User: Which surface of the target does this nanobody cover? The target is a PepSY domain-containing protein from Thalassotalea, possibly just one domain of it.

Target sequence: MTLSLFISSHSLANDKPVVKNANQAAQLVKSRHGGKVLKVNSSRGKGNTVYKVKLIKQNGKVVTFTVYANTGRVVEH

Starting nanobody: QVQLQESGGGLVQAGGSLRLSCAASGRTSSILVMGWFRQAPGKEREFVAAIFASDGETNYADSVKGRFTISRDNAKNTVYLQMNSLKPEDTAVYYCAAFTEDNDYDEWRYWGQGTQVTVSS

Modelled complex:
């Protein structure tokens, strides 16, 4: 009998989004990709907040990332 | 809309200095960042320097760090590029550019006409 008594401490607080606000979205993108954040726009879809983070890189290139609040997933555009 | 006008280009010997100016007019309150790009004949346009409206932070291309300084006169809506220790490879048309709040895409929207900088050895 394996020790399947590892009661997974499933976090009942996982209903909270991984990314809680625009500042966190900006910091996440900056920490992964560097550069400087120009602006963050948010929109609320059905049950999900999405942040659009616009940032300028060291070489002057401007890029936009989509950050999904509930998962923390970051997609570069 | 924003209009940008460069000035201050010219011919200079290697090791010399020039200061470029870029005067902004129009909806200048919408500007998030101003910067300089340059394009040499037969090459792609490249980033040189930028200054941010919100906090005055600056970014530089590696090729110009320590030699070029970007600065801003907020009262005049004018950005400067002080270019010291100039090299022949700095020869290019220098363009002022602005990125604004109303940009819908990831490219710099507003550009000046350009000013020629020629560095002779």
């Amino acid at each position: 009998m394996t020790l399947s008594l590892f009661i997974s401490s499933h976090s009942l607080a996982n209903d909270k989004p991984v990314v809680k606000n625009a500042n966190q979205a900006a910091q996440l993108v900056k920490s992964r990709h560097g550069g400087k954040v120009l602006k963050v726009n948010s929109s609320r879809g059905k049950g999900n907040t999405v942040y659009k983070v616009k940032l300028i890189k060291q070489n002057g290139k401007v890029v936009t990332f989509t950050v999904y609040a509930n998962t923390g997933r970051v997609v570069e555009h | 809309q924003v209009q940008l006008q460069e000035s201050g280009g010219g011919l200079v010997q290697a090791g010399g200095s020039l200061r470029l100016s870029c005067a902004a007019s129009g909806r200048t309150s919408s500007i998030l960042v101003m910067g300089w790009f340059r394009q040499a004949p037969g090459k792609e346009r490249e980033f040189v320097a930028a200054i941010f409206a919100s906090d005055g932070e600056t970014n530089y291309a590696d090729s110009v760090k320590g030699r070029f300084t970007i600065s801003r006169d907020n009262a005049k809506n004018t950005v400067y590029l002080q270019m010291n220790s100039l090299k022949p490879e700095d020869t290019a048309v220098y363009y002022c550019a602005a990125f604004t709040e109303d940009n819908d895409y990831d490219e710099w929207r507003y550009w000046g006409q350009g000013t020629q900088v020629t560095v002779s050895s």

Expert: It covers a face made mostly of strands, where the target's hydrophobic L38, I56 and V62 lie among the lysines K36, K39 and K54, beside a loop containing Q58 and N59. All structures and outcomes here are computed predictions, and none comes from an experiment. Residues are numbered sequentially along each chain, without an antibody numbering scheme.

User: What happens with E to P at position 101 of the binder?

Expert: E101, in CDR3, hydrogen-bonds through its backbone to the target's K39. Predicted affinity falls sharply relative to the parent, meaning the best design so far. Proline rests against K39 without that bond, plausibly because its ring removes the backbone NH and restricts the loop's shape.

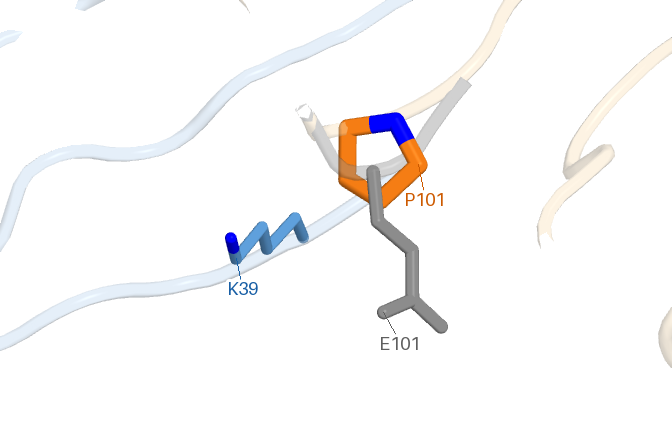
E to P at position 101 beside target K39, with the old side chain gray, the new one orange and target residues blue. Dashes in these pictures mark polar contacts in a single prediction; the text counts only contacts that most of the models share.

User: And W to M at position 108?

Expert: W108 in CDR3 lies against the target's I56 and hydrogen-bonds to the backbone of G60. The mutant is predicted to bind far worse. No reliable pose emerges, but methionine has neither the broad ring nor the ring NH of tryptophan, so both interactions may suffer.

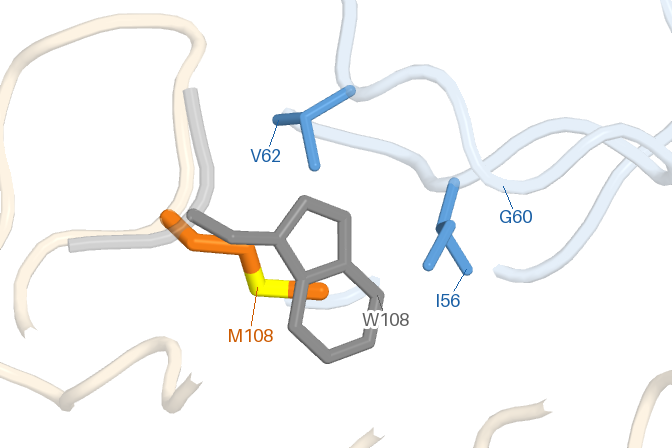
W to M at position 108, with target I56, G60 and V62.

User: What about F to E at position 52 with W to L at position 108?

Expert: F52 in CDR2 covers the target's K36, L38 and I56, while W108 meets I56 and G60. The calculation strongly disfavors the pair and cannot place the binder with confidence. Stripping the aromatic rings from around I56 is a likely cause, though each substitution's share is unknown.

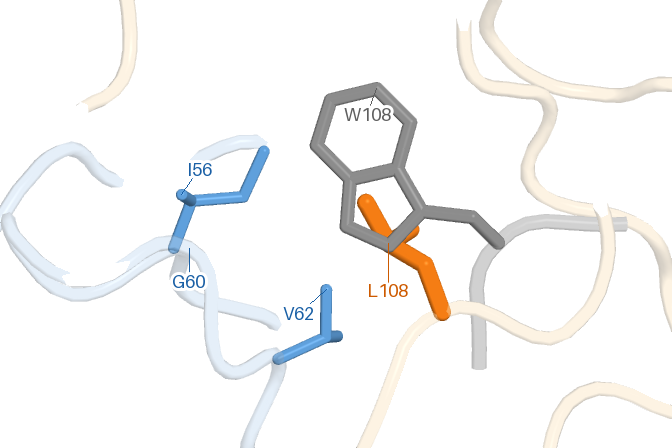
W to L at position 108, with target I56, G60 and V62.

User: How about F to H at both positions 52 and 99?

Expert: F52 touches the target's K36, L38 and I56, and F99 in CDR3 touches L38, K54 and V62. Predicted binding is essentially unchanged, and the parent stays. H52 keeps K36 and L38, while H99 keeps V62 and hydrogen-bonds to K54. The binder's D55 and E57 lose their salt bridges to K36, but its T58 backbone bonds to that lysine and its L32 reaches K39 and K54. Gains and losses may cancel.

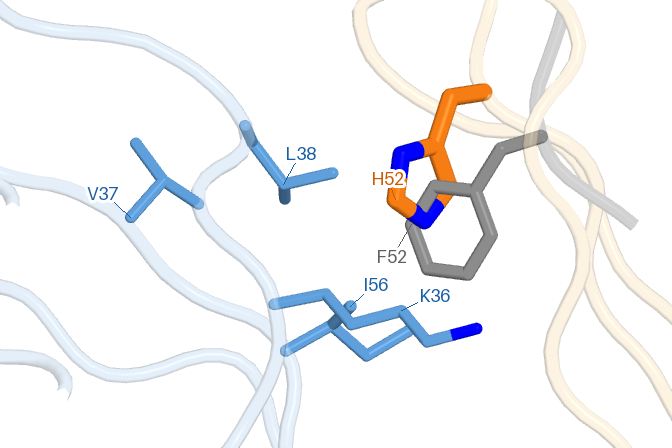
F to H at position 52, with target K36, V37, L38 and I56.

User: What do F to Y at position 52 and N to R at position 103 do?

Expert: F52 sits on the target's K36, L38 and I56, and N103 in CDR3 only grazes K39. Predicted binding is reduced. Tyrosine keeps the same partners, arginine brushes the target's N41 and K54, and the binder's E101 gains a salt bridge to K39. These contacts do not explain the drop, though positive charge near lysines could contribute.

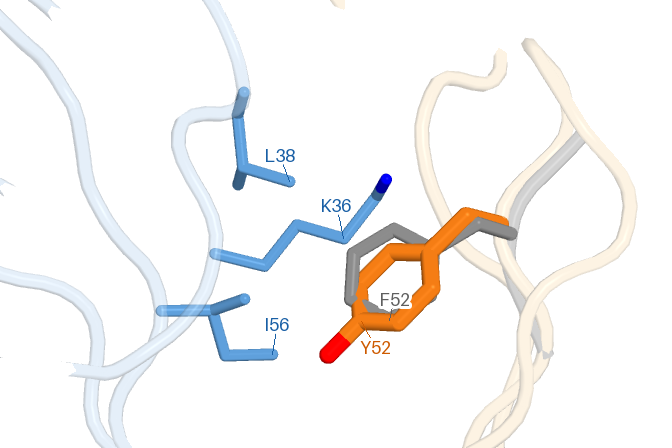
F to Y at position 52, with target K36, L38 and I56.

User: And F to Y at position 99 with D to N at position 106?

Expert: F99 contacts the target's L38, K54 and V62. D106 in CDR3 forms a salt bridge with K54, lies against V62 and V63, and hydrogen-bonds to the side chain and backbone of T64. Predicted affinity rises, and this mutant becomes the parent.

Y99 keeps the ring's partners. N106 gives up the salt bridge and the T64 backbone bond, retains the rest, and bonds to the backbone of V62. The binder's D104 backbone now bonds to K54. An amide can donate as well as accept hydrogen bonds, which may suit this strand, but neither substitution can be credited alone.

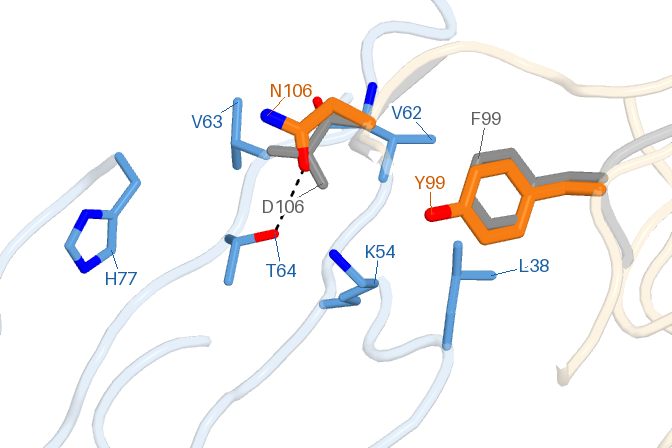
F to Y at position 99 and D to N at position 106, with target L38, K54, V62, V63 and T64.

User: What about L to W at position 32 with D to Q at position 104?

Expert: L32 in CDR1 leans on the target's K39, and D104 in CDR3 has that backbone bond to K54. This mutant is predicted to bind worse. W32 reaches L38 as well as K39, but Q104 hardly meets K54, and the binder's E101 and N103 lose their backbone bonds to K39. CDR3 seems to be nudged out of place.

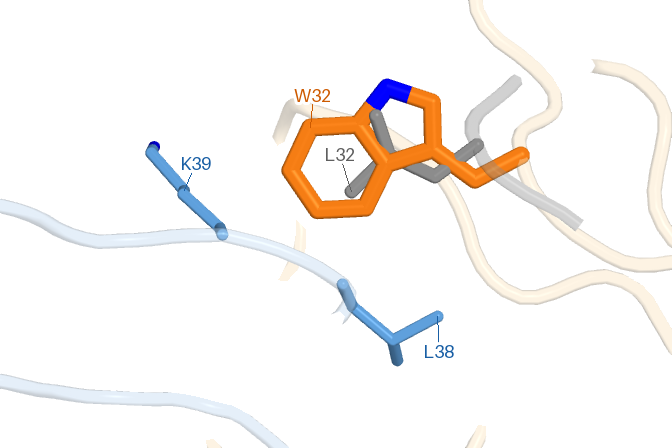
L to W at position 32, with target L38 and K39.

User: Suppose D to Q at position 104 comes with N to F at position 106?

Expert: D104 bonds to the target's K54, and N106 engages V62, V63 and T64. Predicted affinity falls steeply, with no dependable pose to inspect. Phenylalanine cannot make the amide's hydrogen bonds, which may be part of the cost.

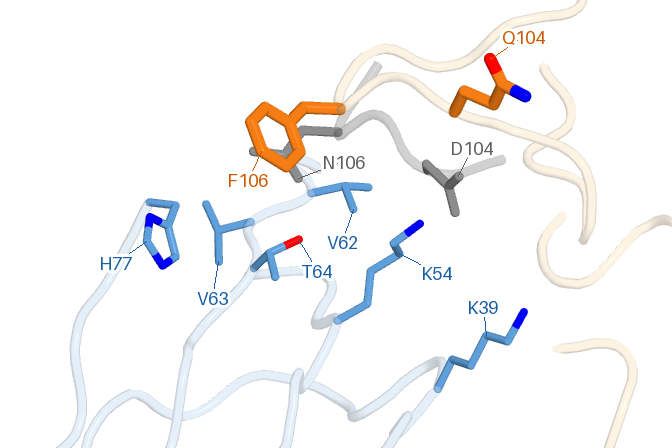
D to Q at position 104 and N to F at position 106, with target K39, K54, V62, V63 and T64.

User: And V to Y at position 33 with D to Q at position 104?

Expert: V33 in CDR1 rests on the target's L38, while D104 holds K54 through its backbone. Predicted binding is greatly reduced, and the binder's placement is uncertain. Tyrosine may be too large here, but every mutant carrying Q104 fares worse, so the cause is ambiguous.

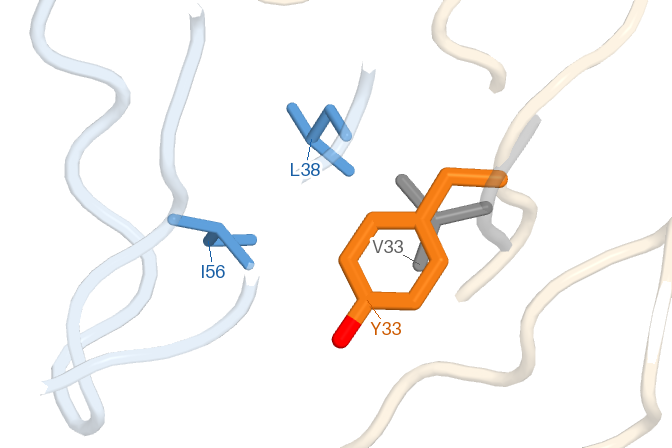
V to Y at position 33, with target L38 and I56.

User: How do L to I at position 32 and F to H at position 52 fare?

Expert: L32 touches the target's K39, and F52 spans K36, L38 and I56. Predicted affinity stays about level, so the parent is kept. I32 shifts to L38, and H52 contacts only K36. Histidine again appears tolerable, perhaps because it preserves a flat ring.

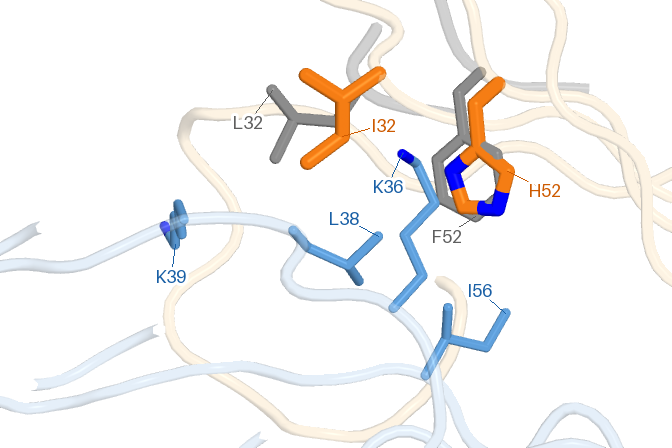
L to I at position 32 and F to H at position 52, with target K36, L38, K39 and I56.

User: What about L to K at position 32 with D to S at position 55?

Expert: L32 lies against the target's K39, and D55 in CDR2 pairs with K36. The combination is predicted to diminish binding. K32 contacts L38 and bonds to its backbone, S55 has no lasting partner, and the binder's E57 also loses its salt bridge to K36. New hydrogen bonds run from binder N59 to the target's K57 backbone and from binder N106 to K54. They probably cannot offset the poorer charge match with a lysine-rich face.

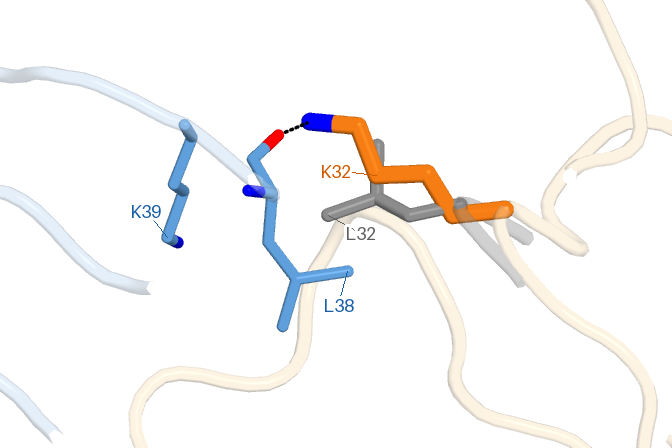
L to K at position 32, with target L38 and K39.

User: What does Y to V at position 99 do?

Expert: Y99 contacts the target's L38, K54 and V62. Predicted affinity falls. Valine reaches only V62, and the binder rearranges: N103 and D104 lose their backbone bonds, and framework F47 leaves the target's Q58. Binder E101, D102 and N103 find new polar contacts with K39, K54 and N41, respectively, but these apparently do not replace the ring's reach.

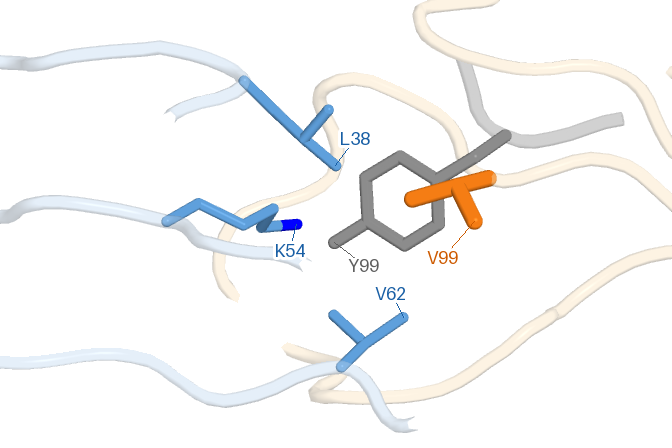
Y to V at position 99, with target L38, K54 and V62.

User: And L to V at position 32 with F to D at position 52?

Expert: L32 meets the target's K39, and F52 covers K36, L38 and I56. The pair is heavily disfavored by the calculation, which yields no trustworthy pose. A carboxylate may be poorly suited to L38 and I56 despite the nearby lysine, although the shorter V32 could also matter.

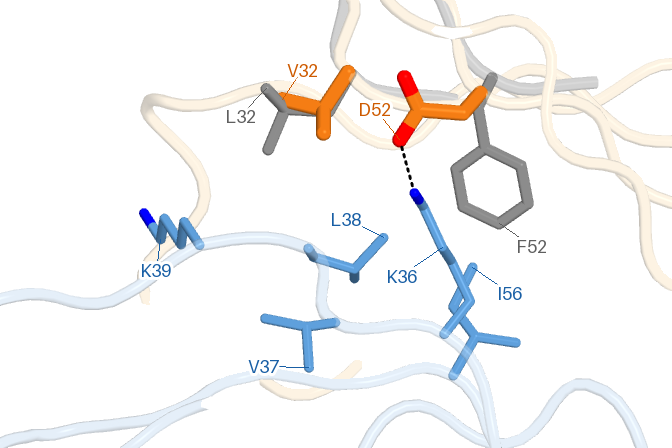
L to V at position 32 and F to D at position 52, with target K36, L38, K39 and I56.

User: How about Y to R at position 99?

Expert: The tyrosine lies among the target's L38, K54 and V62. With arginine, the binder is predicted to bind much worse. Its contacts cannot be assigned, but it likely sacrifices ring packing while bringing positive charge close to K54.

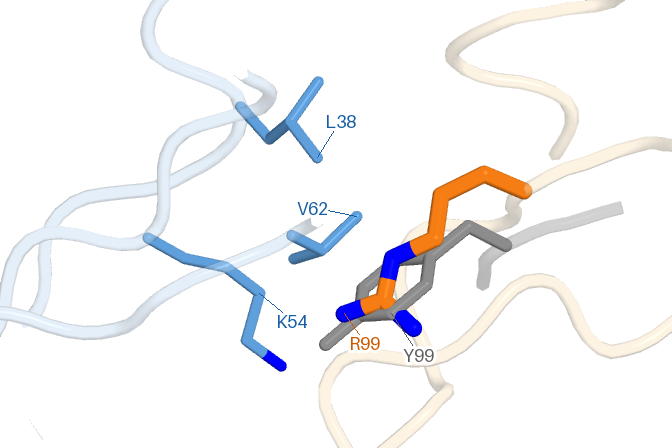
Y to R at position 99, with target L38, K54 and V62.

User: What happens with N to T at position 106?

Expert: N106 lies along the target's V62 and V63, bonding to T64 and the V62 backbone. Predicted binding is sharply reduced. Threonine keeps only nonpolar contact with V62, the binder's N103 and D104 lose their backbone bonds, and its F47 leaves Q58. The length and planar polar end shared by asparagine and aspartate may help seat the whole loop.

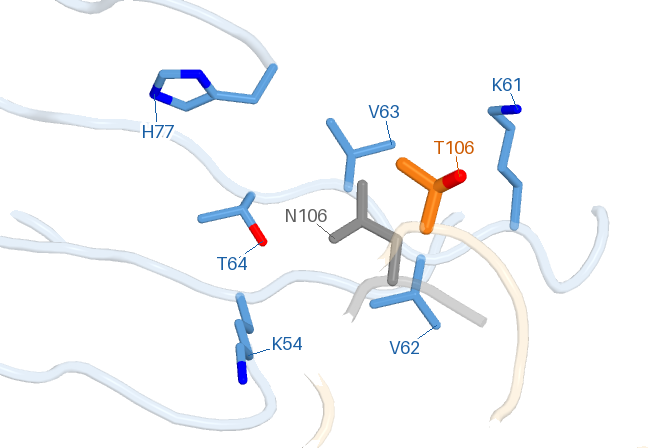
N to T at position 106, with target K54, V62, V63 and T64.

User: And F to G at position 52 with N to Q at position 106?

Expert: F52 covers the target's K36, L38 and I56, and N106 engages V62 through T64. Predicted affinity falls a long way. G52 scarcely reaches K36, and Q106 bonds to the backbone of the target's H77 instead. The binder's N103 backbone switches from K39 to K54, which D104 releases. Both the missing ring and the longer amide may contribute.

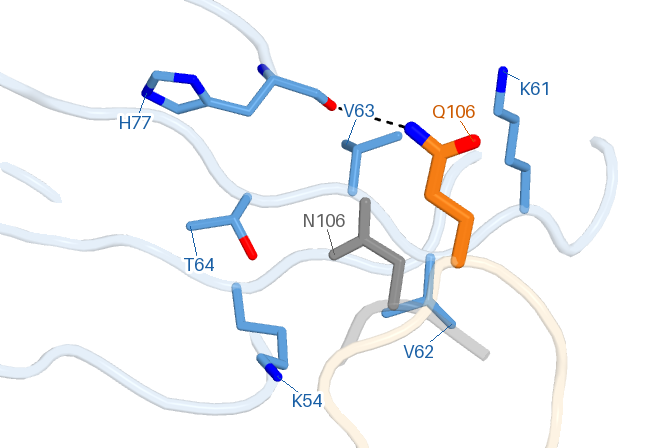
N to Q at position 106, with target V62, V63, T64 and H77.

User: What about N to L at position 103?

Expert: In the parent, the N103 backbone hydrogen-bonds to the target's K39. Leucine is disfavored by the calculation. It makes no persistent contact, the backbone bond to K54 passes from binder D104 to Y105, and binder F47 loses Q58. The side chain may therefore matter by shaping the loop, even where the backbone makes the contact.

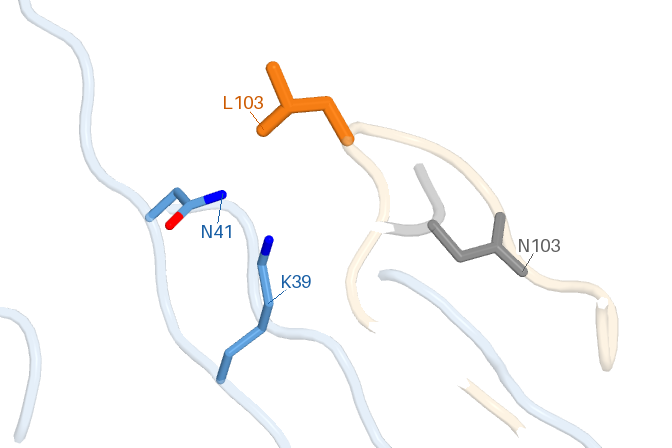
N to L at position 103, with target K39 and N41 and the old binder laid onto the new pose.

User: And Y to E at position 105?

Expert: Y105 in CDR3 only skims the target's K54. The substitution is predicted to boost binding, and the mutant becomes the parent. Glutamate touches K54 just as lightly, so direct contacts do not explain the gain. Longer-range attraction to the target's lysines is one possibility.

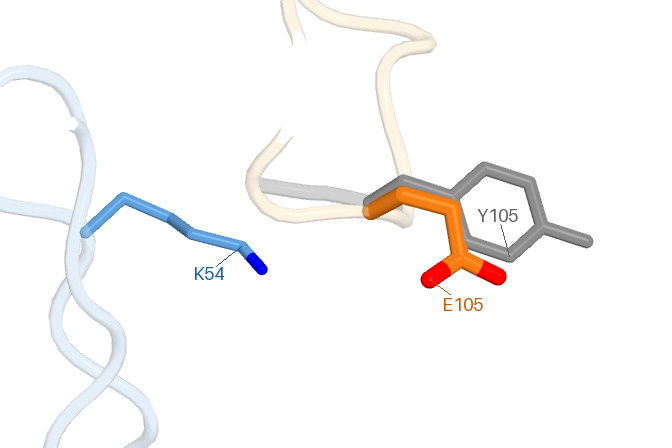
Y to E at position 105, with target K54.

User: What does L to W at position 32 do by itself?

Expert: L32 still rests on the target's K39. The mutant is predicted to bind far worse than the new parent. W32 adds contact with L38, and binder Y99 gains contact with K54, but E101 and N103 again lose their backbone bonds to K39. Both W32 mutants share this loss, suggesting that the bulky ring crowds CDR3 away from that lysine.

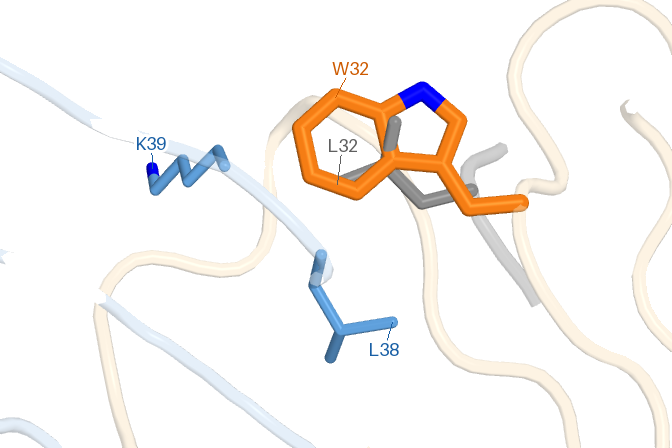
L to W at position 32, with target L38 and K39.

User: Which design comes out best overall?

Expert: It carries F to Y at position 99, Y to E at position 105 and D to N at position 106. It is predicted to bind better than the starting nanobody, with moderate confidence in the modelled interface.

Final sequence: QVQLQESGGGLVQAGGSLRLSCAASGRTSSILVMGWFRQAPGKEREFVAAIFASDGETNYADSVKGRFTISRDNAKNTVYLQMNSLKPEDTAVYYCAAYTEDNDENEWRYWGQGTQVTVSS

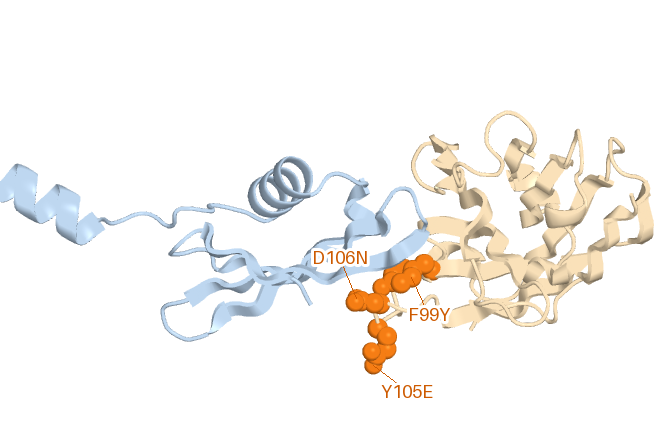
The final complex, with the target pale blue, the binder pale orange and side chains that differ from the start as orange spheres.

User: So what does this target want from a binder?

Expert: The predictions favor rings over the target's L38, I56 and V62: tryptophan at binder position 108, which also bonds to the G60 backbone, tyrosine at 99 and phenylalanine at 52. Histidine appears tolerable at 52 and 99, though only paired substitutions support that. At 106, they favor a short amide that can bond to the target's T64, with the gain over aspartate seen only alongside Y99.

Around this core, they favor acidic side chains, with binder D55 and E57 pairing with K36 and E105 lying near K54. They also favor a CDR3 shape that presents the backbone of E101 and N103 to K39, and that of D104 to K54. Modest aliphatic side chains at 32 and 33 and the framework's F47, against the target's N59 and G60, complete the interface.

Single substitutions argue against tryptophan at 32, valine or arginine at 99, proline at 101, leucine at 103, threonine at 106 and methionine at 108. Less directly, the paired ones suggest avoiding an acid or glycine at 52 and extra positive charge facing the target's lysines.